# Nanobody variants against a Marinococcus DUF2507 protein

The target is a DUF2507 domain-containing protein from Marinococcus.

Target sequence: MKKVVMEMEEETNKSTAFGYELLRKNVLPDILGSDEHAILYWAGKQLARRYPCSSPAEVADFFRDAGWGEIEWKKERKKDAIAELSYYAKEAPYTKALEGGFLAEQWSQMKNTYAETYIEEKQKSITMHIKWE

Starting nanobody, numbered sequentially along the chain: QVQLVESGGALVQPGGSLRLSCAASGFTYRPYRMRWYRQAPGKEREWVAGINVFSGSASYEDSVEGRFTISRDDARNTVYLQMNSLKPEDTAVYYCAALARVSYFDYKEYWGQGTQVTVSS

Predicted complex (target, then binder):
């Protein structure tokens, strides 16, 4: 056996929605305290290094596969991109810093420069503003 | 040793169809994502389609969406690109690529040698 075989995809569960909610809503905030946003933003960048995407379309696939929501790209301009994240806003009352850091690092890699993500929360959606130099 | 071998490239008339294959072997870790790129003469290589090997999720560059389909056959460790409604603009060398883990923290993209698709009008 010389290959890493992913556990069979037909496996019944990798995680549950409740278990994920417990981690994002309760466990991580309790552990990280006032540093939660900064640490999760950094952690999102680390994830993006492990799972580099080749296009905005692949990023949207990753969000869907990760349970981070459905992403819709509104615009891409010379120095910024705007994504809208469709979401059950009341069912996900936790910081999106992890997702933001992931986006920032993906665009840093794709544009070969520094990128940052700014998050704007509205009642029914979250807007991610990715800006790079 | 890692190998990606493309096949199926041909000369075809506009409106025709082709199916490209990419056979993968020699990976220590199963690739996370398989991709097709293409490079037309005098242009930069561009991403065409990708598939997450574990989830089956597929995505496409805008100009091929609806015409091209990426798929996989896990039993054969092979990824396909079905290309329909081919246009002269689709003429290029098509490359298969695999994004695969090389260590706990690192991924690398591996490349095939390419297969030529020509759509003549």
């Amino acid at each position: 056996m010389k290959k890493v075989v992913m556990e069979m995809e037909e496996e019944t569960n990798k995680s549950t929605a409740f278990g994920y909610e417990l981690l994002r809503k309760n466990v991580l905030p309790d552990i990280l305290g006032s540093d939660e946003h900064a640490i999760l933003y950094w952690a999102g960048k680390q994830l993006a290094r492990r799972y580099p995407c080749s296009s905005p379309a692949e990023v949207a696939d990753f969000f869907r596969d990760a349970g981070w929501g459905e992403i819709e790209w509104k615009k891409e301009r010379k120095k910024d991109a705007i994504a809208e994240l469709s979401y059950y806003a009341k069912e996900a009352p936790y910081t999106k810093a992890l997702e933001g850091g992931f986006l920032a690092e993906q665009w840093s890699q794709m544009k070969n420069t520094y990128a940052e993500t700014y998050i704007e929360e509205k009642q029914k959606s979250i807007t991610m503003h990715i800006k790079w130099e | 040793q890692v190998q990606l071998v493309e096949s199926g490239g041909a000369l075809v008339q506009p409106g025709g169809s082709l199916r490209l294959s990419c056979a993968a072997s020699g990976f220590t870790y199963r690739p996370y994502r398989m991709r097709w790129y293409r490079q037309a003469p005098g242009k930069e290589r561009e991403w065409v389609a990708g598939i997450n090997v574990f989830s089956g999720s597929a995505s496409y560059e805008d100009s091929v969406e609806g015409r091209f389909t990426i798929s996989r056959d896990d039993a054969r460790n092979t990824v396909y690109l079905q290309m329909n409604s081919l246009k002269p603009e689709d003429t290029a060398v098509y490359y298969c690529a695999a994004l695969a883990r090389v260590s706990y923290f690192d991924y690398k993209e591996y490349w095939g040698q390419g297969t030529q698709v020509t759509v003549s009008s």

All structures here are computed rather than measured, and each outcome comes from comparing predicted interfaces.

## Tyr104 to Phe

The starting nanobody is the first baseline. What happens when the mutation Tyr104 to Phe removes a hydroxyl from its CDR3 loop?

Prediction: The variant comes out about level, so Tyr104 stays. Neither ring makes steady contact with the target, which suggests the hydroxyl has little to do. Elsewhere, binder Tyr32 gains packing with target Phe62 and binder Tyr107 a hydrogen bond to target Tyr51, without evident benefit.

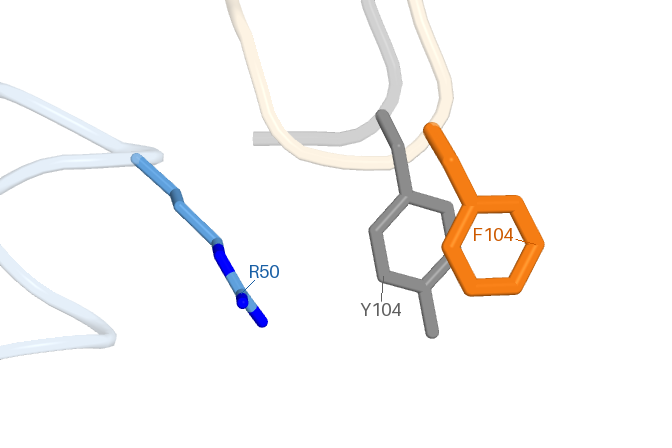
Binder Tyr104 to Phe, with the old side chain in gray, the new one in orange and target Arg50 in blue. Only one of the repeated predictions is pictured each time, with dashes for its possible hydrogen bonds; only those that persist from model to model count as bonds in the text.

## Ser59 to Asn and Tyr107 to Leu

How does the binder fare with Ser59 to Asn in CDR2 and Tyr107 to Leu in CDR3?

Prediction: The pair is predicted to boost binding and joins the baseline. Asn59 still rests against target Ala57 but lacks serine's hydrogen bond to target Asp61. Leu107 lies against target Tyr51, whereas the tyrosine lay against target Arg50.

The binder also shifts. Its Tyr32 and Asn52 gain hydrogen bonds to target Asp65 and Asp61, respectively, while its Arg33 loses a salt bridge to target Glu58 and its Ser55 a hydrogen bond to Asp65. This variant alone cannot assign the gain to either mutation.

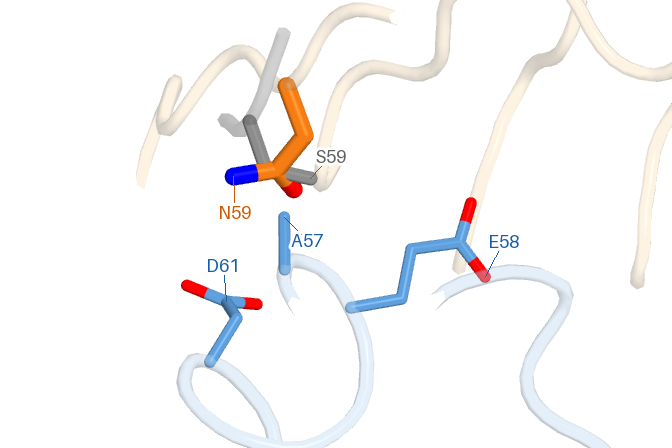
Binder Ser59 to Asn, with target Ala57, Glu58 and Asp61.

## Asn59 to Trp

What does a much larger CDR2 side chain do, with Asn59 to Trp?

Prediction: Modelled binding is essentially unchanged, and the baseline keeps Asn59. Tryptophan extends the packing from target Ala57 to Glu58 and Asp61, and hydrogen-bonds to the Ala57 backbone. The binder moves, gaining salt bridges through its Arg33 while its framework Trp47 loses contact with target Glu58. The gains and losses may cancel.

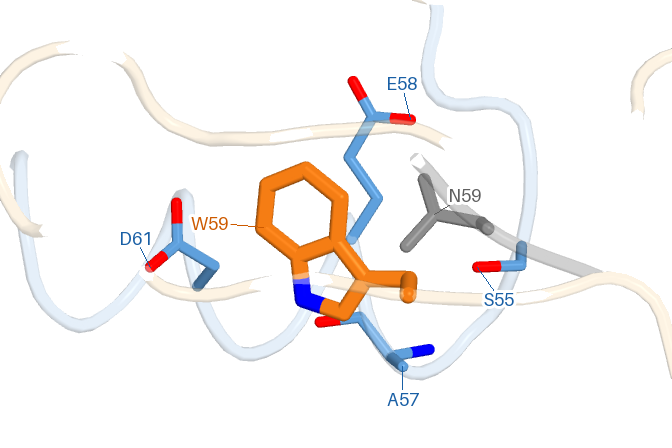
Binder Asn59 to Trp, with target Ser55, Ala57, Glu58 and Asp61.

## Arg35 to Tyr and Phe105 to Asp

What follows from combining Arg35 to Tyr in the binder's CDR1 with Phe105 to Asp in its CDR3?

Prediction: This variant comes out far behind in the prediction and is dropped. It cannot be placed reliably on the target, so only the old contacts offer clues. Arg35 forms a salt bridge with target Glu58 and hydrogen-bonds to target Ser54 and the Pro52 backbone, while Phe105 only grazes target Arg50. Losing arginine's charge and hydrogen bonds is a plausible cause, but the two mutations cannot be separated.

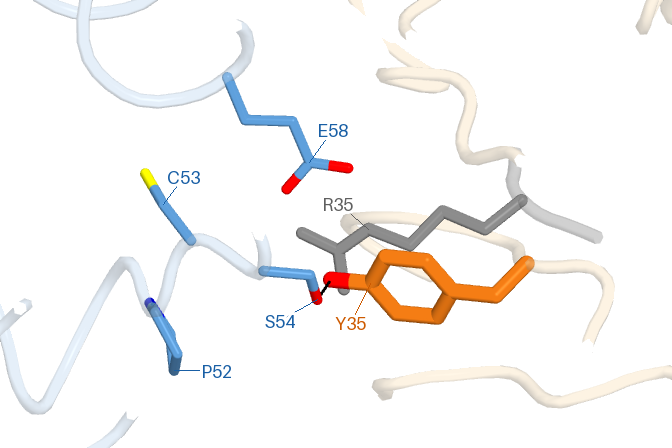
Binder Arg35 to Tyr, with target Pro52, Cys53, Ser54 and Glu58.

## Phe105 to Trp

How does the binder respond to Phe105 to Trp in CDR3?

Prediction: There is no appreciable change in predicted binding, so Phe105 remains. Both side chains merely brush target Arg50, and the larger ring apparently finds no more surface to cover.

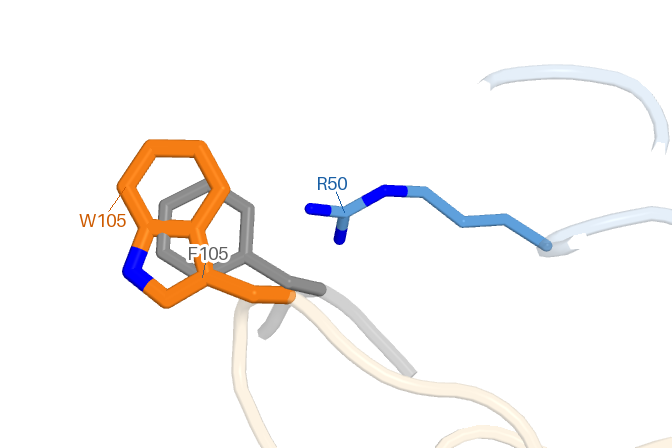
Binder Phe105 to Trp, with target Arg50.

## Leu107 to Val

What is the effect of exchanging one aliphatic CDR3 residue for another, Leu107 to Val?

Prediction: The mutation is predicted to diminish binding sharply, and Leu107 is kept. Leucine sits against target Tyr51, while the valine variant has no dependable modelled position. Valine is shorter and branches closer to the backbone, so it may fail to reach the ring or may alter the loop's shape.

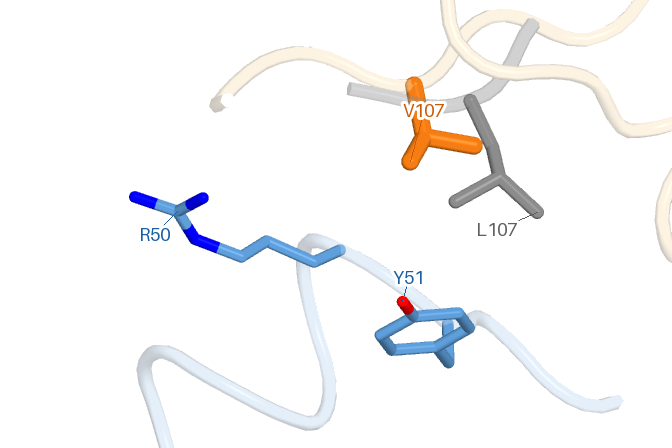
Binder Leu107 to Val, with target Arg50 and Tyr51.

## Val53 to Gly

What happens when Val53 to Gly removes a side chain from CDR2?

Prediction: Glycine comes out ahead in the prediction and enters the baseline. Neither residue touches the target consistently, so direct contacts do not explain the gain. Elsewhere, binder Tyr32 now meets target Phe62, and binder Arg35 settles against target Ser54. Glycine permits backbone angles that valine disfavors, which might help the surrounding loops fit.

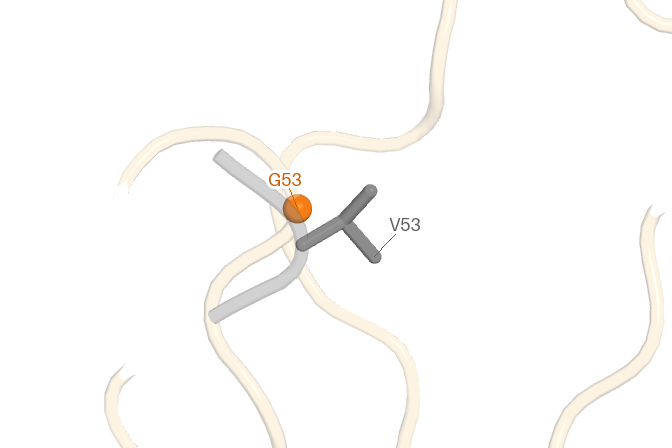
Binder Val53 to Gly, with no target residue near enough to be drawn.

## Gly53 to Val and Lys108 to Tyr

Where does the binder stand after Gly53 to Val in CDR2 together with Lys108 to Tyr in CDR3?

Prediction: It falls behind in the prediction, and the baseline retains Gly53 and Lys108. Neither position has a lasting target contact before or after. Undoing the favorable glycine mutation could be enough to account for the decline, leaving the effect of Tyr108 unknown.

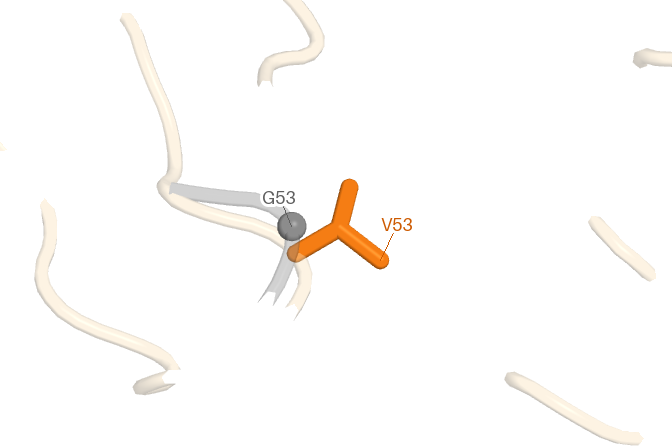
Binder Gly53 to Val, with no target residue near enough to be drawn.

## Leu99 to Tyr

How does an aromatic ring fare earlier in CDR3, with Leu99 to Tyr?

Prediction: Expected binding is greatly diminished, so Leu99 stays. Leucine nestles against target Tyr51 and Pro52. Tyrosine keeps Pro52 but leaves Tyr51 for target Arg50, hydrogen-bonding to its backbone. Binder Arg33 and Arg35 also lose packing with target Asp61 and Ser54, respectively. The bulkier ring may disturb the surrounding fit by more than its new hydrogen bond repays.

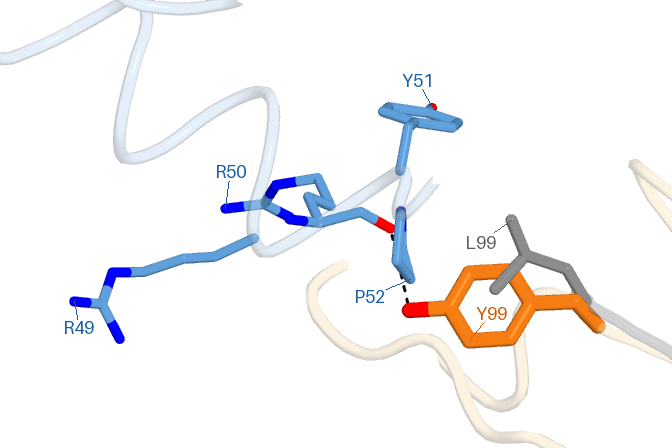
Binder Leu99 to Tyr, with target Arg49, Arg50, Tyr51 and Pro52.

## Ser55 to Thr and Leu107 to Asp

What results from Ser55 to Thr in the binder's CDR2 alongside Leu107 to Asp in its CDR3?

Prediction: Together they are predicted to diminish binding severely, and neither is adopted. No trustworthy arrangement of the complex emerges. In the baseline, binder Ser55 scarcely reaches target Asp61, while Leu107 covers part of target Tyr51. A short, charged aspartate is probably costly to bury against that ring, although the threonine may also contribute.

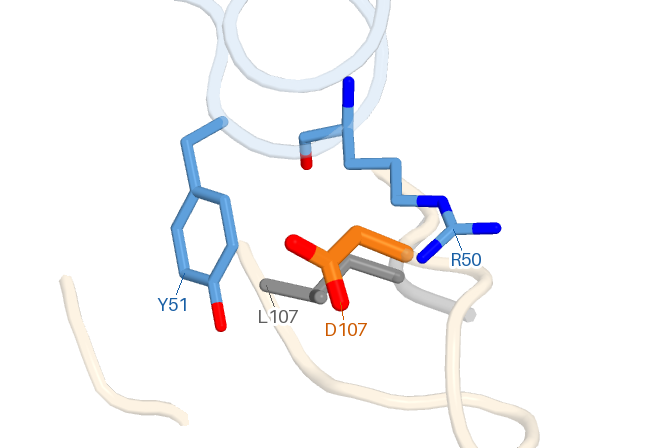
Binder Leu107 to Asp, with the variant laid onto the earlier design's pose beside target Arg50 and Tyr51.

## Leu107 to Tyr

What if CDR3 regains its starting residue through Leu107 to Tyr?

Prediction: Tyrosine comes out behind in the prediction, and leucine is carried forward. Like leucine, it lies against target Tyr51, and it adds a hydrogen bond there, so the contacts alone do not explain the loss. Leucine may simply fit the space better. This single change suggests that Leu107 contributed to the earlier gain made alongside Asn59.

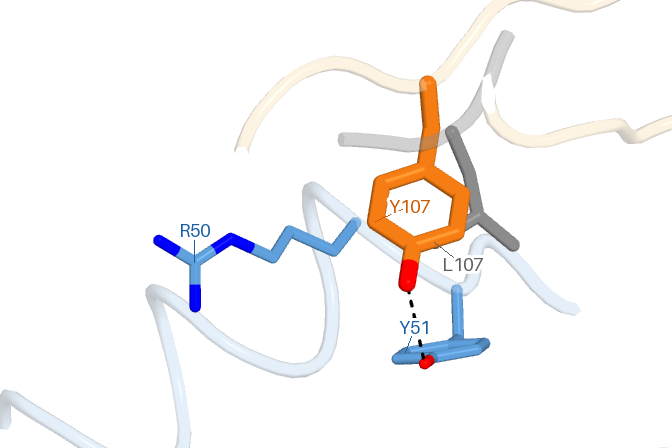
Binder Leu107 to Tyr, with target Arg50 and Tyr51.

## Asn59 to Met

What does a longer, nonpolar CDR2 side chain bring, with Asn59 to Met?

Prediction: Methionine is predicted to boost binding, and this variant becomes the baseline. Asparagine touches only target Ala57, whereas methionine also reaches Glu58 and Asp61 along the same helix. The gain comes despite lost hydrogen bonds from binder Arg35 to target Ser54 and from binder Ser57 to target Asp61.

Even acidic residues offer nonpolar carbon atoms for packing. Tryptophan reaches the same residues without benefit in an earlier baseline, so methionine's advantage may be a slim, flexible chain that fits without displacing the binder.

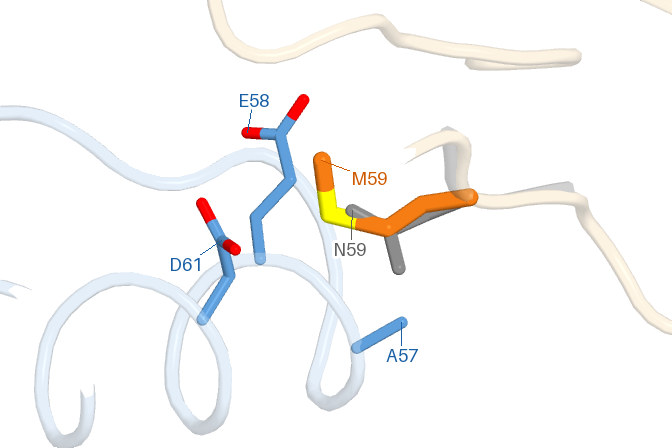
Binder Asn59 to Met, with target Ala57, Glu58 and Asp61.

## Leu107 to Ser

How does a small polar residue serve in CDR3, with Leu107 to Ser?

Prediction: The variant lands far behind in the prediction and is set aside. Serine hydrogen-bonds to the backbone of target Arg50 but gives up leucine's packing against target Tyr51. Binder Arg33 also loses its hydrogen bond to the target Glu58 backbone. A polar contact seems a poor substitute for nonpolar coverage of the ring.

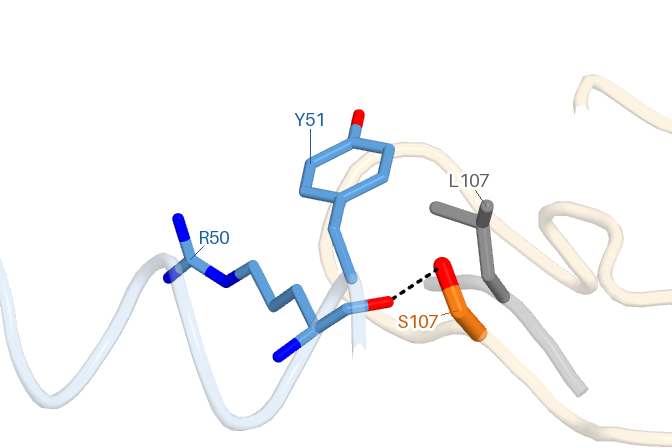
Binder Leu107 to Ser, with target Arg50 and Tyr51.

## Arg33 to Asn

What happens when Arg33 to Asn puts a neutral amide in CDR1?

Prediction: A large drop in binding is predicted, so Arg33 is retained. Arginine stretches along target Glu58 and Asp61, hydrogen-bonding to the backbone of the first and forming a salt bridge with the second. The asparagine variant cannot be positioned with confidence. It probably lacks both the reach and the charge that suit this acidic helix.

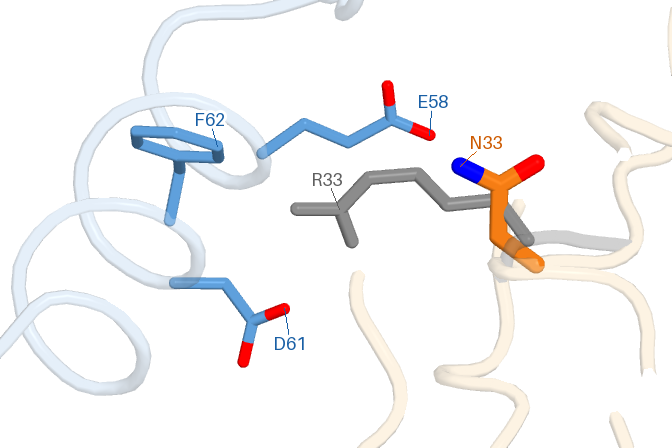
Binder Arg33 to Asn, with the variant laid onto the earlier design's pose beside target Glu58, Asp61 and Phe62.

## Tyr32 to Phe

What is the effect of removing a CDR1 hydroxyl with Tyr32 to Phe?

Prediction: The mutation is predicted to diminish binding, and Tyr32 stays. Phenylalanine preserves the ring contacts with target Tyr51 and Phe62 but cannot hydrogen-bond to target Asp65. That bond likely explains why this hydroxyl matters while the one on binder Tyr104 appears dispensable.

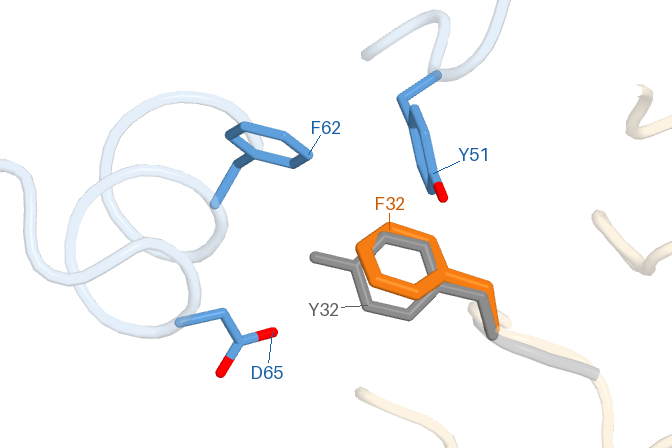
Binder Tyr32 to Phe, with target Tyr51, Phe62 and Asp65.

## The final design and what the target wants

The best design carries Val53 to Gly, Ser59 to Met and Tyr107 to Leu. It comes out far ahead of the starting nanobody in the prediction, with a confidently modelled interface.

Final sequence: QVQLVESGGALVQPGGSLRLSCAASGFTYRPYRMRWYRQAPGKEREWVAGINGFSGSAMYEDSVEGRFTISRDDARNTVYLQMNSLKPEDTAVYYCAALARVSYFDLKEYWGQGTQVTVSS

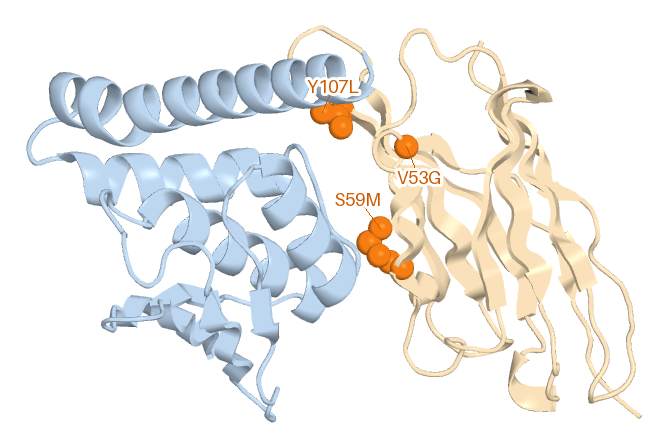
The whole final complex, with the target in pale blue, the binder in pale orange and the side chains that differ from the start as orange spheres.

Along the target's acidic helix, the predictions favor positive charge, hydrogen-bond donors and flexible packing. Binder Arg33 pairs with target Asp61, binder Tyr32 offers its hydroxyl to target Asp65, and binder Met59 lies across target Ala57, Glu58 and Asp61. Binder Arg35 pairs with Glu58 and looks worth keeping, though it is never changed alone. The binder's Tyr37, Trp47, Asn52 and Asp106 also make contacts but remain untested.

At the target loop bearing Tyr51 and Pro52, the predictions favor medium-sized nonpolar side chains, with leucine ahead of every alternative tried at binder positions 99 and 107. Away from direct contact, they favor glycine at binder position 53.

They disfavor replacing the binder's Arg33 with a short neutral residue, removing its Tyr32 hydroxyl, putting tyrosine at 99 or 107, and making 107 small or polar. Near target Tyr51, a well-fitting nonpolar side chain appears to be worth more than an added hydrogen bond.